Substitutions in a helical minibinder against a Chloroflexota DUF5678 protein

The target is a DUF5678 domain-containing protein from a Chloroflexota bacterium, possibly one domain of it: MAPIISKEEAEELLAPFGGLEAALEGLRAVEANRQYLEAHREELEQQYADEWIGMLNQRVVAHGTDPEQVRQAVVDAGGDPHSVFLEHLTTDEQVWLL

The starting binder has 71 residues: MEEEAAEEEEALAELLAELLAIFANALKQYYKMLNRFKNGGVSSESYREIYQELVELAEKIIELEEKLESQ

Backbone model:
Amino acid sequence: MAPIISKEEAEELLAPFGGLEAALEGLRAVEANRQYLEAHREELEQQYADEWIGMLNQRVVAHGTDPEQVRQAVVDAGGDPHSVFLEHLTTDEQVWLL
Amino acid sequence: MEEEAAEEEEALAELLAELLAIFANALKQYYKMLNRFKNGGVSSESYREIYQELVELAEKIIELEEKLESQ
Repeated sequence: MAPIISKEEAEELLAPFGGLEAALEGLRAVEANRQYLEAHREELEQQYADEWIGMLNQRVVAHGTDPEQVRQAVVDAGGDPHSVFLEHLTTDEQVWLL
Repeated sequence: MEEEAAEEEEALAELLAELLAIFANALKQYYKMLNRFKNGGVSSESYREIYQELVELAEKIIELEEKLESQ
């Protein structure tokens, strides 16, 4: 028997994201960071070769070789801990062949 | 008349709650996939499709909320 869930209970599932509107804004922010990365990927790969980057507001705010440290640095810079944007960059196709 | 409207309102409210739960769970899975992204953007097409579906679902939920409030 499936439980009947109230609207208030369903909204509690979104509380970590700040509610529906905030969740939607977060989704769009992540997509904006991804689009910026793709538009500037070659430049970023040259600058941050073989590192993780963390982005906030279409800017690299943290980078390093340990993704958990980069994630935390994004949060420390004001990023939402539930939707941190991280990307591992490489300048060599050899990484993809491993 | 009012009993039928109350039944319709309850049905809409149940649908809204279910869609919100689906959205919340899908959003959590989306961010889990994004945060475990190890190979750069090689599979970014899949994430774009999921992003678009999440946005569309959120917009439908907003429309349903407005319909429920108008009753």

The binder's two helices cover a hydrophobic patch formed by target L13, L14, F17, L20, A23, L24 and L27. Charged target residues border it, with K7 and E11 at one end and R28, E31 and R34 at the other. All structures and binding effects here are computed, and none has been tested by experiment. Each candidate is built on and compared with the reference, the best design up to that point.

Candidate 1. K38R changes a binder loop lysine that has no steady target contact. Predicted binding is essentially unchanged, and the starting design remains the reference. The arginine forms a salt bridge with target E87, lies against L86 and hydrogen bonds to its backbone. These gains may be offset by the cost of ordering a long, flexible side chain.

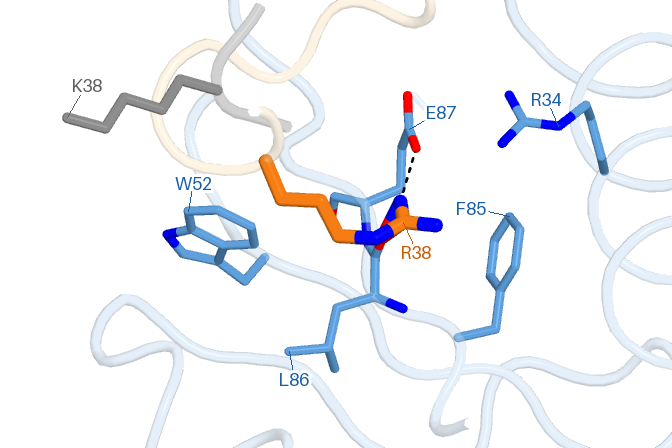
K38R near target L86 and E87, with the old side chain gray, the new one orange and target residues blue. In every panel, a dashed line is a polar contact in that particular model; the description keeps to bonds found in a majority of the models.

Candidate 2. I61E/E65D alters the second helix, where I61 rests on target L20 and E65 sits near the like-charged target E11. Predicted affinity decreases, and neither substitution is kept. E61 still meets target L20, while D65 has no steady partner. Placing a carboxylate against a leucine is a plausible cause, though the two effects are not separated here.

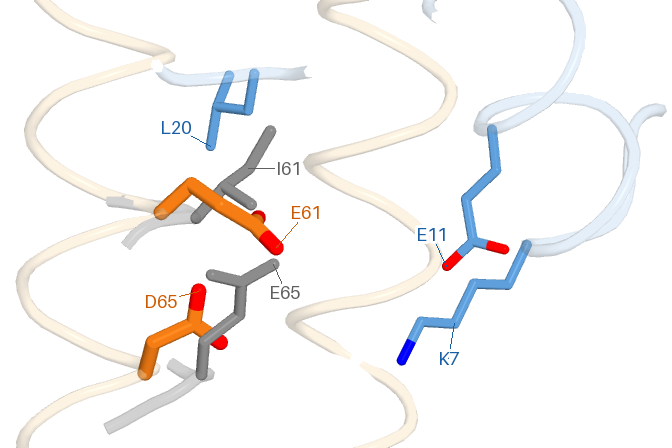
I61E/E65D with target K7, E11 and L20.

Candidate 3. A24F/Y51R replaces a first-helix alanine touching target L13 and L14, and a second-helix tyrosine lying on target L27 and E31. The pair outperforms the reference in silico and takes its place. F24 keeps both leucine contacts and reaches target F17, which binder K28 no longer touches. R51 lies along target L27 and V30, albeit near the positive R34. Fuller coverage of the hydrophobic patch could explain the gain, but neither substitution can be credited alone.

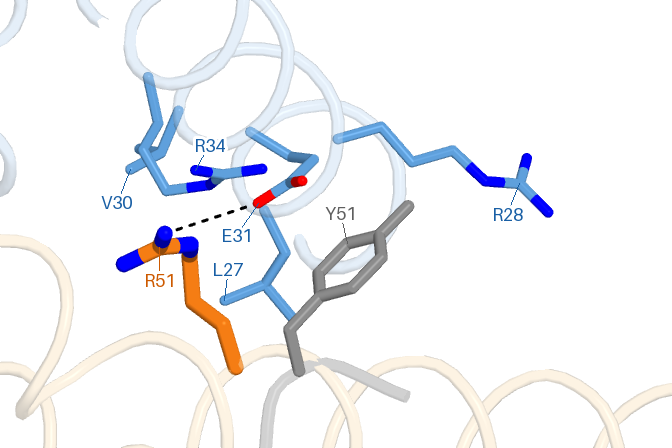
Y51R with target L27, V30, E31 and R34.

Candidate 4. N35E/E59D changes a first-helix asparagine that grazes target P81 and H82, and a second-helix glutamate salt-bridged to target R28. Predicted binding is much weaker, so the reference stands. The binder shifts, and D59 pairs with target R34 in place of R28. Both new side chains end up near target acids, E35 by E68 and D59 by E31. The lost R28 bridge and either repulsion could all contribute.

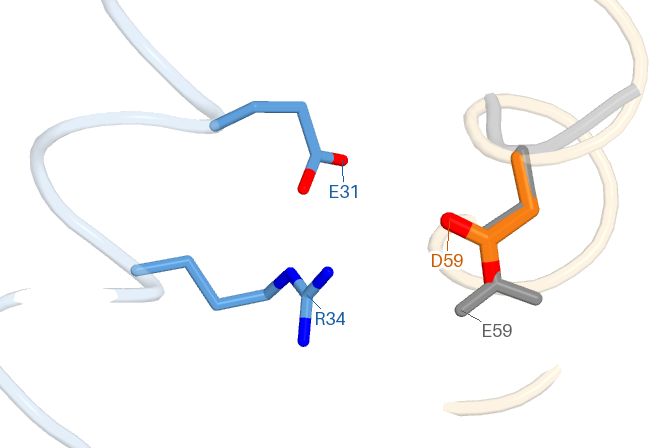
Overlay of E59D with target E31 and R34.

Candidate 5. F23Y adds a hydroxyl to a first-helix ring nestled among target L14, L20, A23 and L27. The modelled interaction gets weaker, and F23 stays. The binder adopts a different pose, in which the tyrosine retains only target L27. This nonpolar pocket probably offers no partner to compensate for burying a hydroxyl.

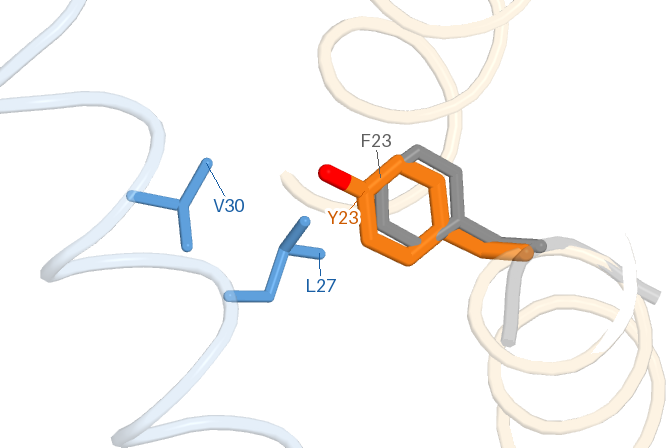
Overlay of F23Y with target L27 and V30.

Candidate 6. E59R reverses the charge of the binder residue paired with target R28. It is expected to reduce affinity sharply and is discarded. No reliable pose emerges, so new contacts cannot be assigned. In the reference arrangement two arginines would face each other, presumably turning an attraction into a repulsion.

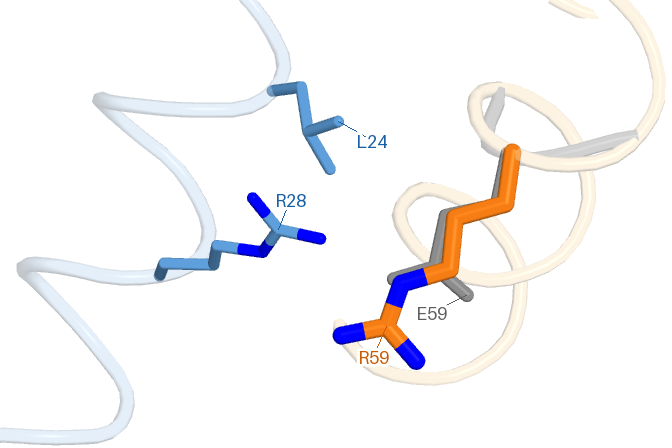
Overlay of E59R with target L24 and R28.

Candidate 7. E65D, this time alone, shortens the second-helix acid near target E11. Predicted affinity increases, making this the new reference. D65 remains close to E11 but gains a salt bridge with target K7, apparently because the shorter side chain positions its carboxylate better. This points to I61E as the liability in candidate 2, although that binder also differed at positions 24 and 51.

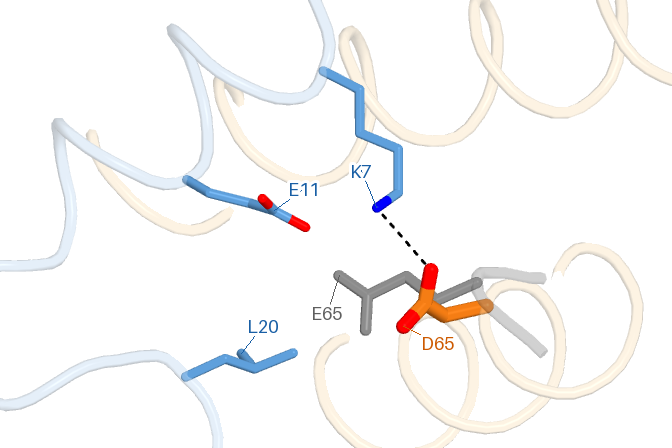
E65D with target K7, E11 and L20.

Candidate 8. D65L puts a similarly sized nonpolar side chain in place of the aspartate that bridges to target K7 and neighbors E11. Predicted binding is far weaker, and D65 is retained. The model finds no dependable placement for the binder. Leucine would end the repulsion from E11, but losing the K7 pairing and bringing a hydrophobic group to this charged edge seem to cost more.

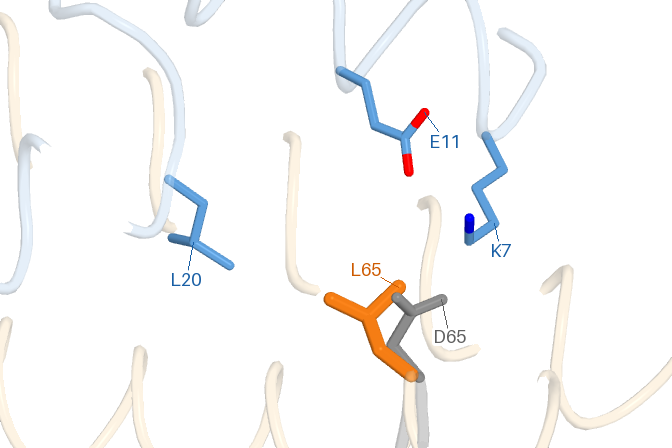
Overlay of D65L with target K7, E11 and L20.

Candidate 9. S44K replaces a binder loop serine that hydrogen bonds to target E87 through both backbone and side chain. It underperforms badly in silico and is not adopted. The binder docks differently, leaving K44 without a steady contact. The lost hydrogen bonds may matter, but the change of pose makes it hard to blame the lysine's local fit.

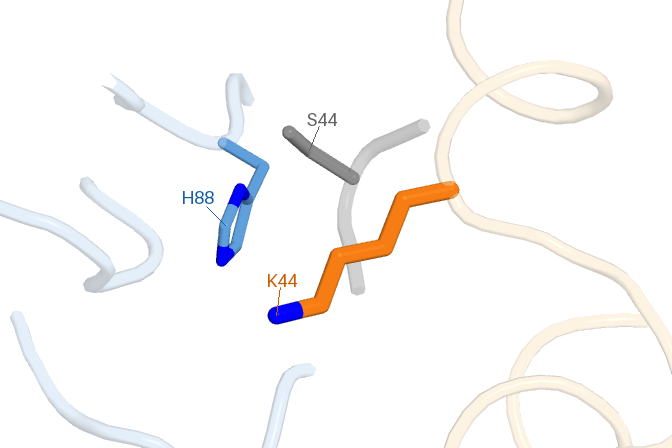
Overlay of S44K with target H88.

Candidate 10. L54I moves the branch point of a second-helix side chain resting on target L27. Predicted affinity decreases, so the leucine stays. I54 still touches target L27, but binder F23 loses its contact with that residue. Branching nearer the backbone may disturb the close fit of the side chains around it.

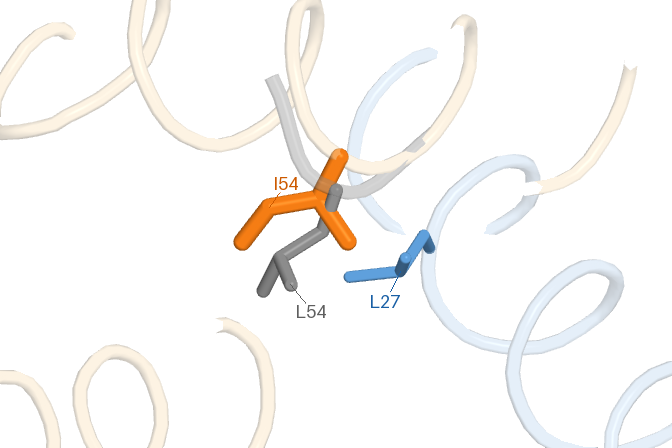
L54I with target L27.

Candidate 11. R51Y/D65W places aromatics at two second-helix positions. In the reference, R51 lies on target L27 and V30 near R34 and now also bridges to E31, while D65 pairs with target K7. The modelled interaction gets much weaker, and both substitutions are dropped. No trustworthy pose results. Two salt bridges are removed at once; since the starting design accommodates Y51 and D65L is poorly tolerated, the tryptophan is the likelier cause.

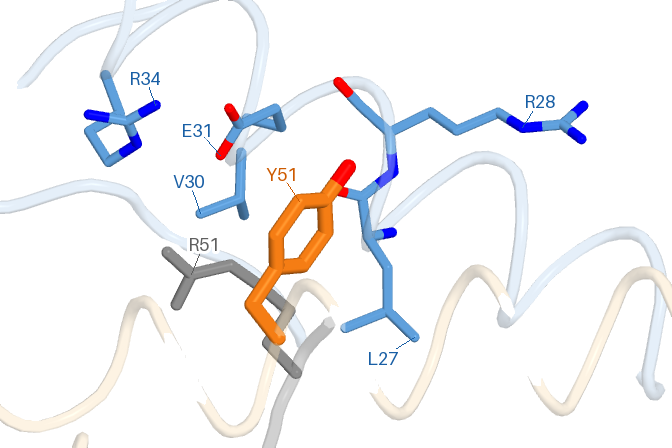
R51Y with target L27, V30, E31 and R34.

Candidate 12. E45Y changes a binder loop glutamate that bridges to target R34 but lies near the acidic target E38. Predicted affinity holds level, as the tyrosine gives no reason to replace the reference. Y45 leans on target R34 and E87 and hydrogen bonds to E38 and R41, while binder Y31 picks up target S83. These contacts and the relieved repulsion appear only to balance the lost bridge and the cost of fitting a bulky ring.

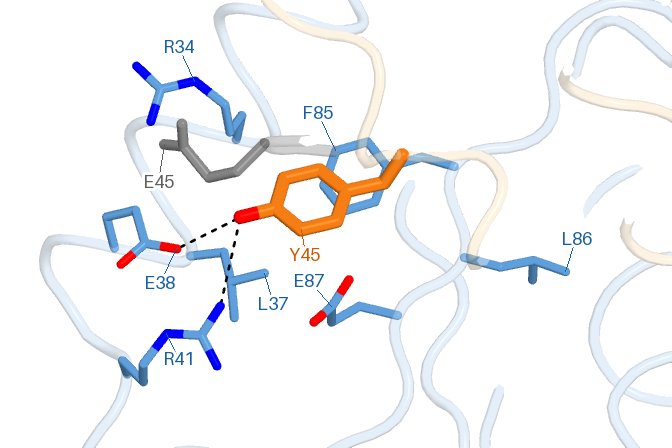
Overlay of E45Y with target R34, E38, R41 and E87.

Candidate 13. S44K/V55I again replaces the loop serine bonded to target E87, and enlarges a second-helix valine touching target L24 and L27. The pair performs like the reference in silico and is not carried forward. K44 bridges to target E87 near the positive R41, I55 adds target R28, and binder E45 moves away from target R34 and E38. Lysine can therefore fit at 44. V55I may compensate for it, but the contacts do not settle why candidate 9 differs so much.

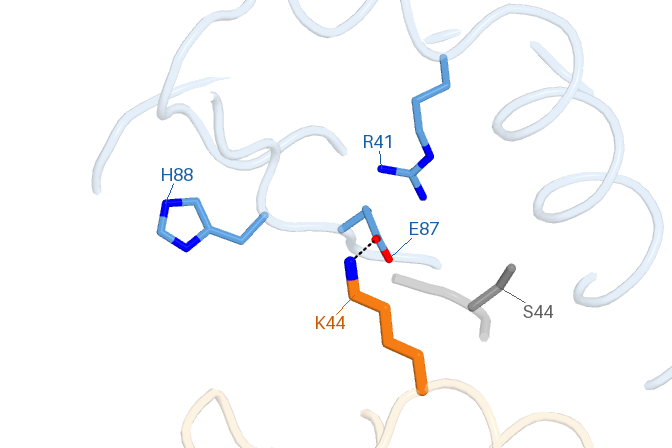
Overlay of S44K with target R41, E87 and H88.

Candidate 14. A21G/R51E changes a first-helix alanine that brushes target A10, and the arginine that bridges to target E31 and lies on L27 and V30. Predicted affinity decreases steeply, leaving the reference in place. The binder cannot be positioned with confidence. E51 would probably repel target E31, and glycine tends to destabilize helices, so either could be responsible.

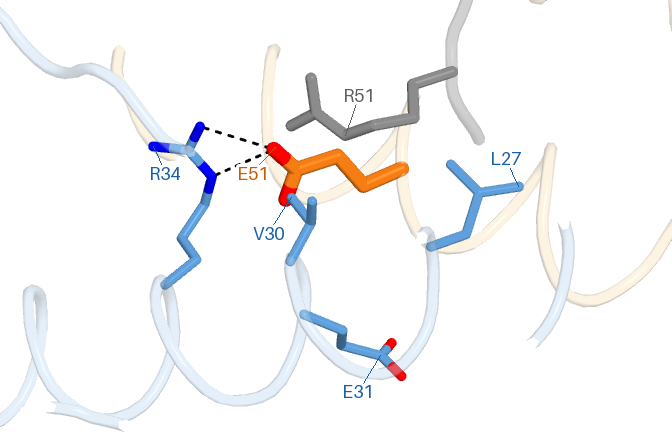
R51E with target L27, V30, E31 and R34.

Candidate 15. E45S puts a small polar residue in place of the loop glutamate that pairs with target R34 and neighbors E38. Predicted binding is stronger, and this becomes the reference. S45 touches R34 and hydrogen bonds to target E87 through backbone and side chain, taking over from S44. Binder S43 now meets target E87 and bonds to the H88 backbone, and binder Y31 gains target S83. Tyrosine also removed the charge without a net benefit, so serine's small size likely helps the loop settle against the target strand.

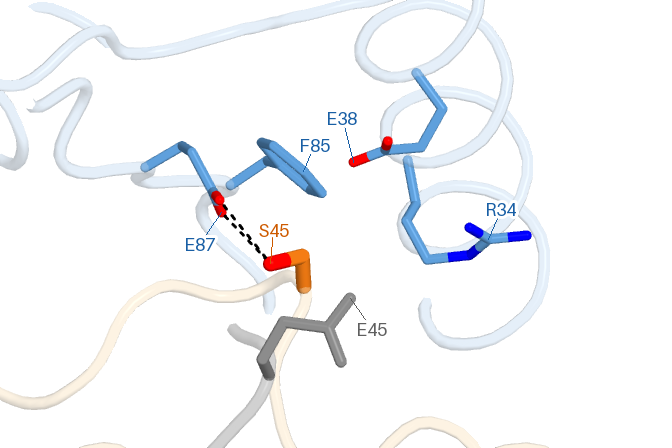
E45S with target R34, E38, F85 and E87.

Candidate 16. Y31D replaces a first-helix ring lying against target F17, H82 and S83. It is expected to reduce affinity greatly, and Y31 is kept. No convincing pose is obtained. A short, charged aspartate probably cannot span these residues and is a poor neighbor for a phenylalanine.

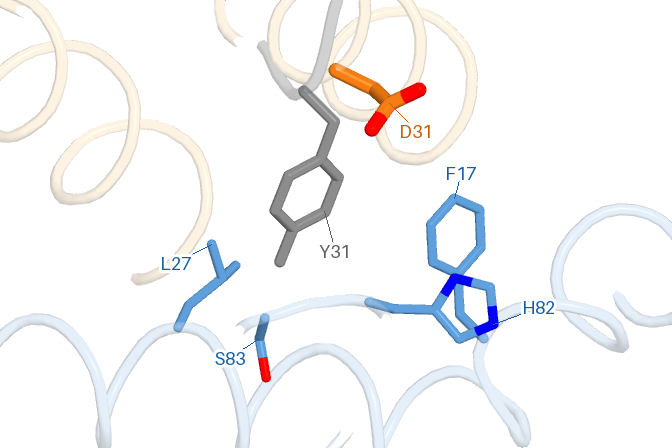
Overlay of Y31D with target F17, L27, H82 and S83.

Candidate 17. K38R/Q52L changes a loop residue and a second-helix residue, neither in steady contact with the target. The modelled interaction is about as strong as before, and the reference stays. R38 makes none of the contacts seen in candidate 1, and L52 only skims target E31. Both probably sit too far out to contribute much.

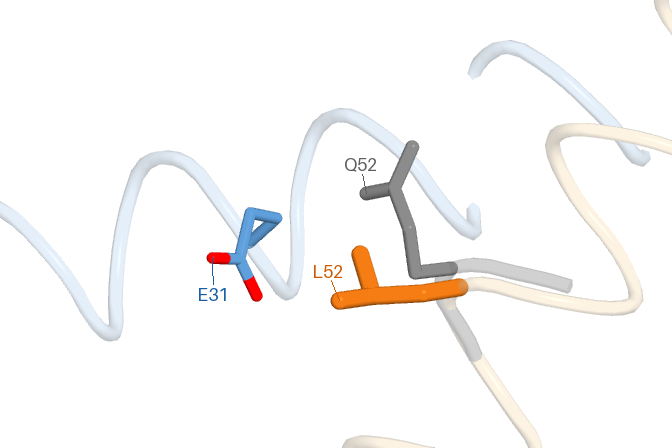
Q52L with target E31.

Candidate 18. K38R/I50V combines the same loop substitution with trimming a second-helix isoleucine; neither original residue engages the target consistently. Predicted affinity stays about the same, so the pair is set aside. Neither new residue finds a target partner. Binder Y31 trades its contact with target S83 for a hydrogen bond to the H82 backbone, apparently an even exchange.

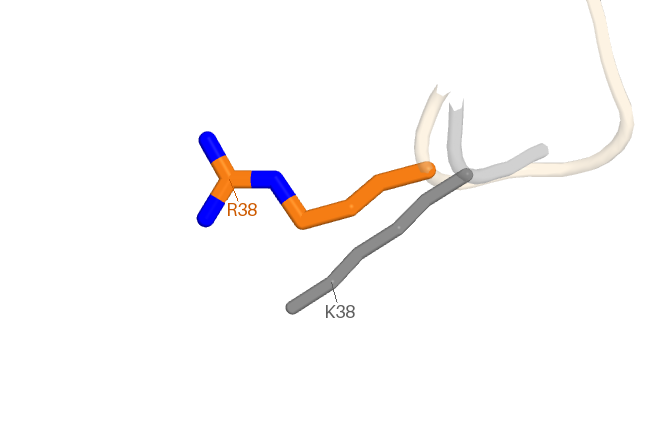
K38R, with no target residue close enough to be drawn.

The best design overall is candidate 15, carrying A24F/Y51R/E65D/E45S: MEEEAAEEEEALAELLAELLAIFFNALKQYYKMLNRFKNGGVSSSSYREIRQELVELAEKIIELDEKLESQ

Its predicted binding is far stronger than that of the starting design, and its interface is modelled with confidence.

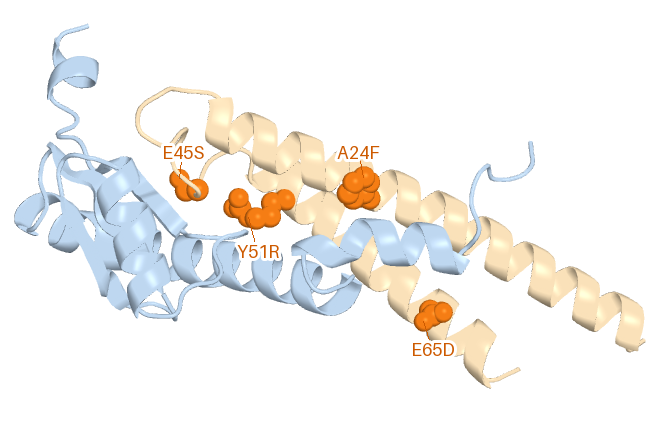
The final complex, with the target pale blue, the binder pale orange and side chains that differ from the start as orange spheres.

Against this target, the predictions favor a closely fitted hydrophobic center. Binder F23 sits among target L14, L20, A23 and L27, while F24, introduced together with R51, covers target L13, L14 and F17. Binder Y31 extends the cover from F17 to H82 and S83. Leucine is preferred to isoleucine at 54, against target L27, and position 61, against target L20, probably needs to stay nonpolar.

At the rim, they favor matched charges: D65 for target K7, E59 for R28 and R51 for E31. In the loop, a small polar residue suits position 45, where serine bonds to target E87. Binder S43 and S44 flank this contact, with S44 bonding to the backbone of target V84 and L86 in the final model.

They argue against a hydroxyl on ring 23, aspartate at 31, a positive charge at 59 and a hydrophobic residue at 65. The pairs N35E/E59D and A21G/R51E are also best avoided, and lysine at 44 is risky. The substitutions tried at 38, 50 and 52 make little predicted difference.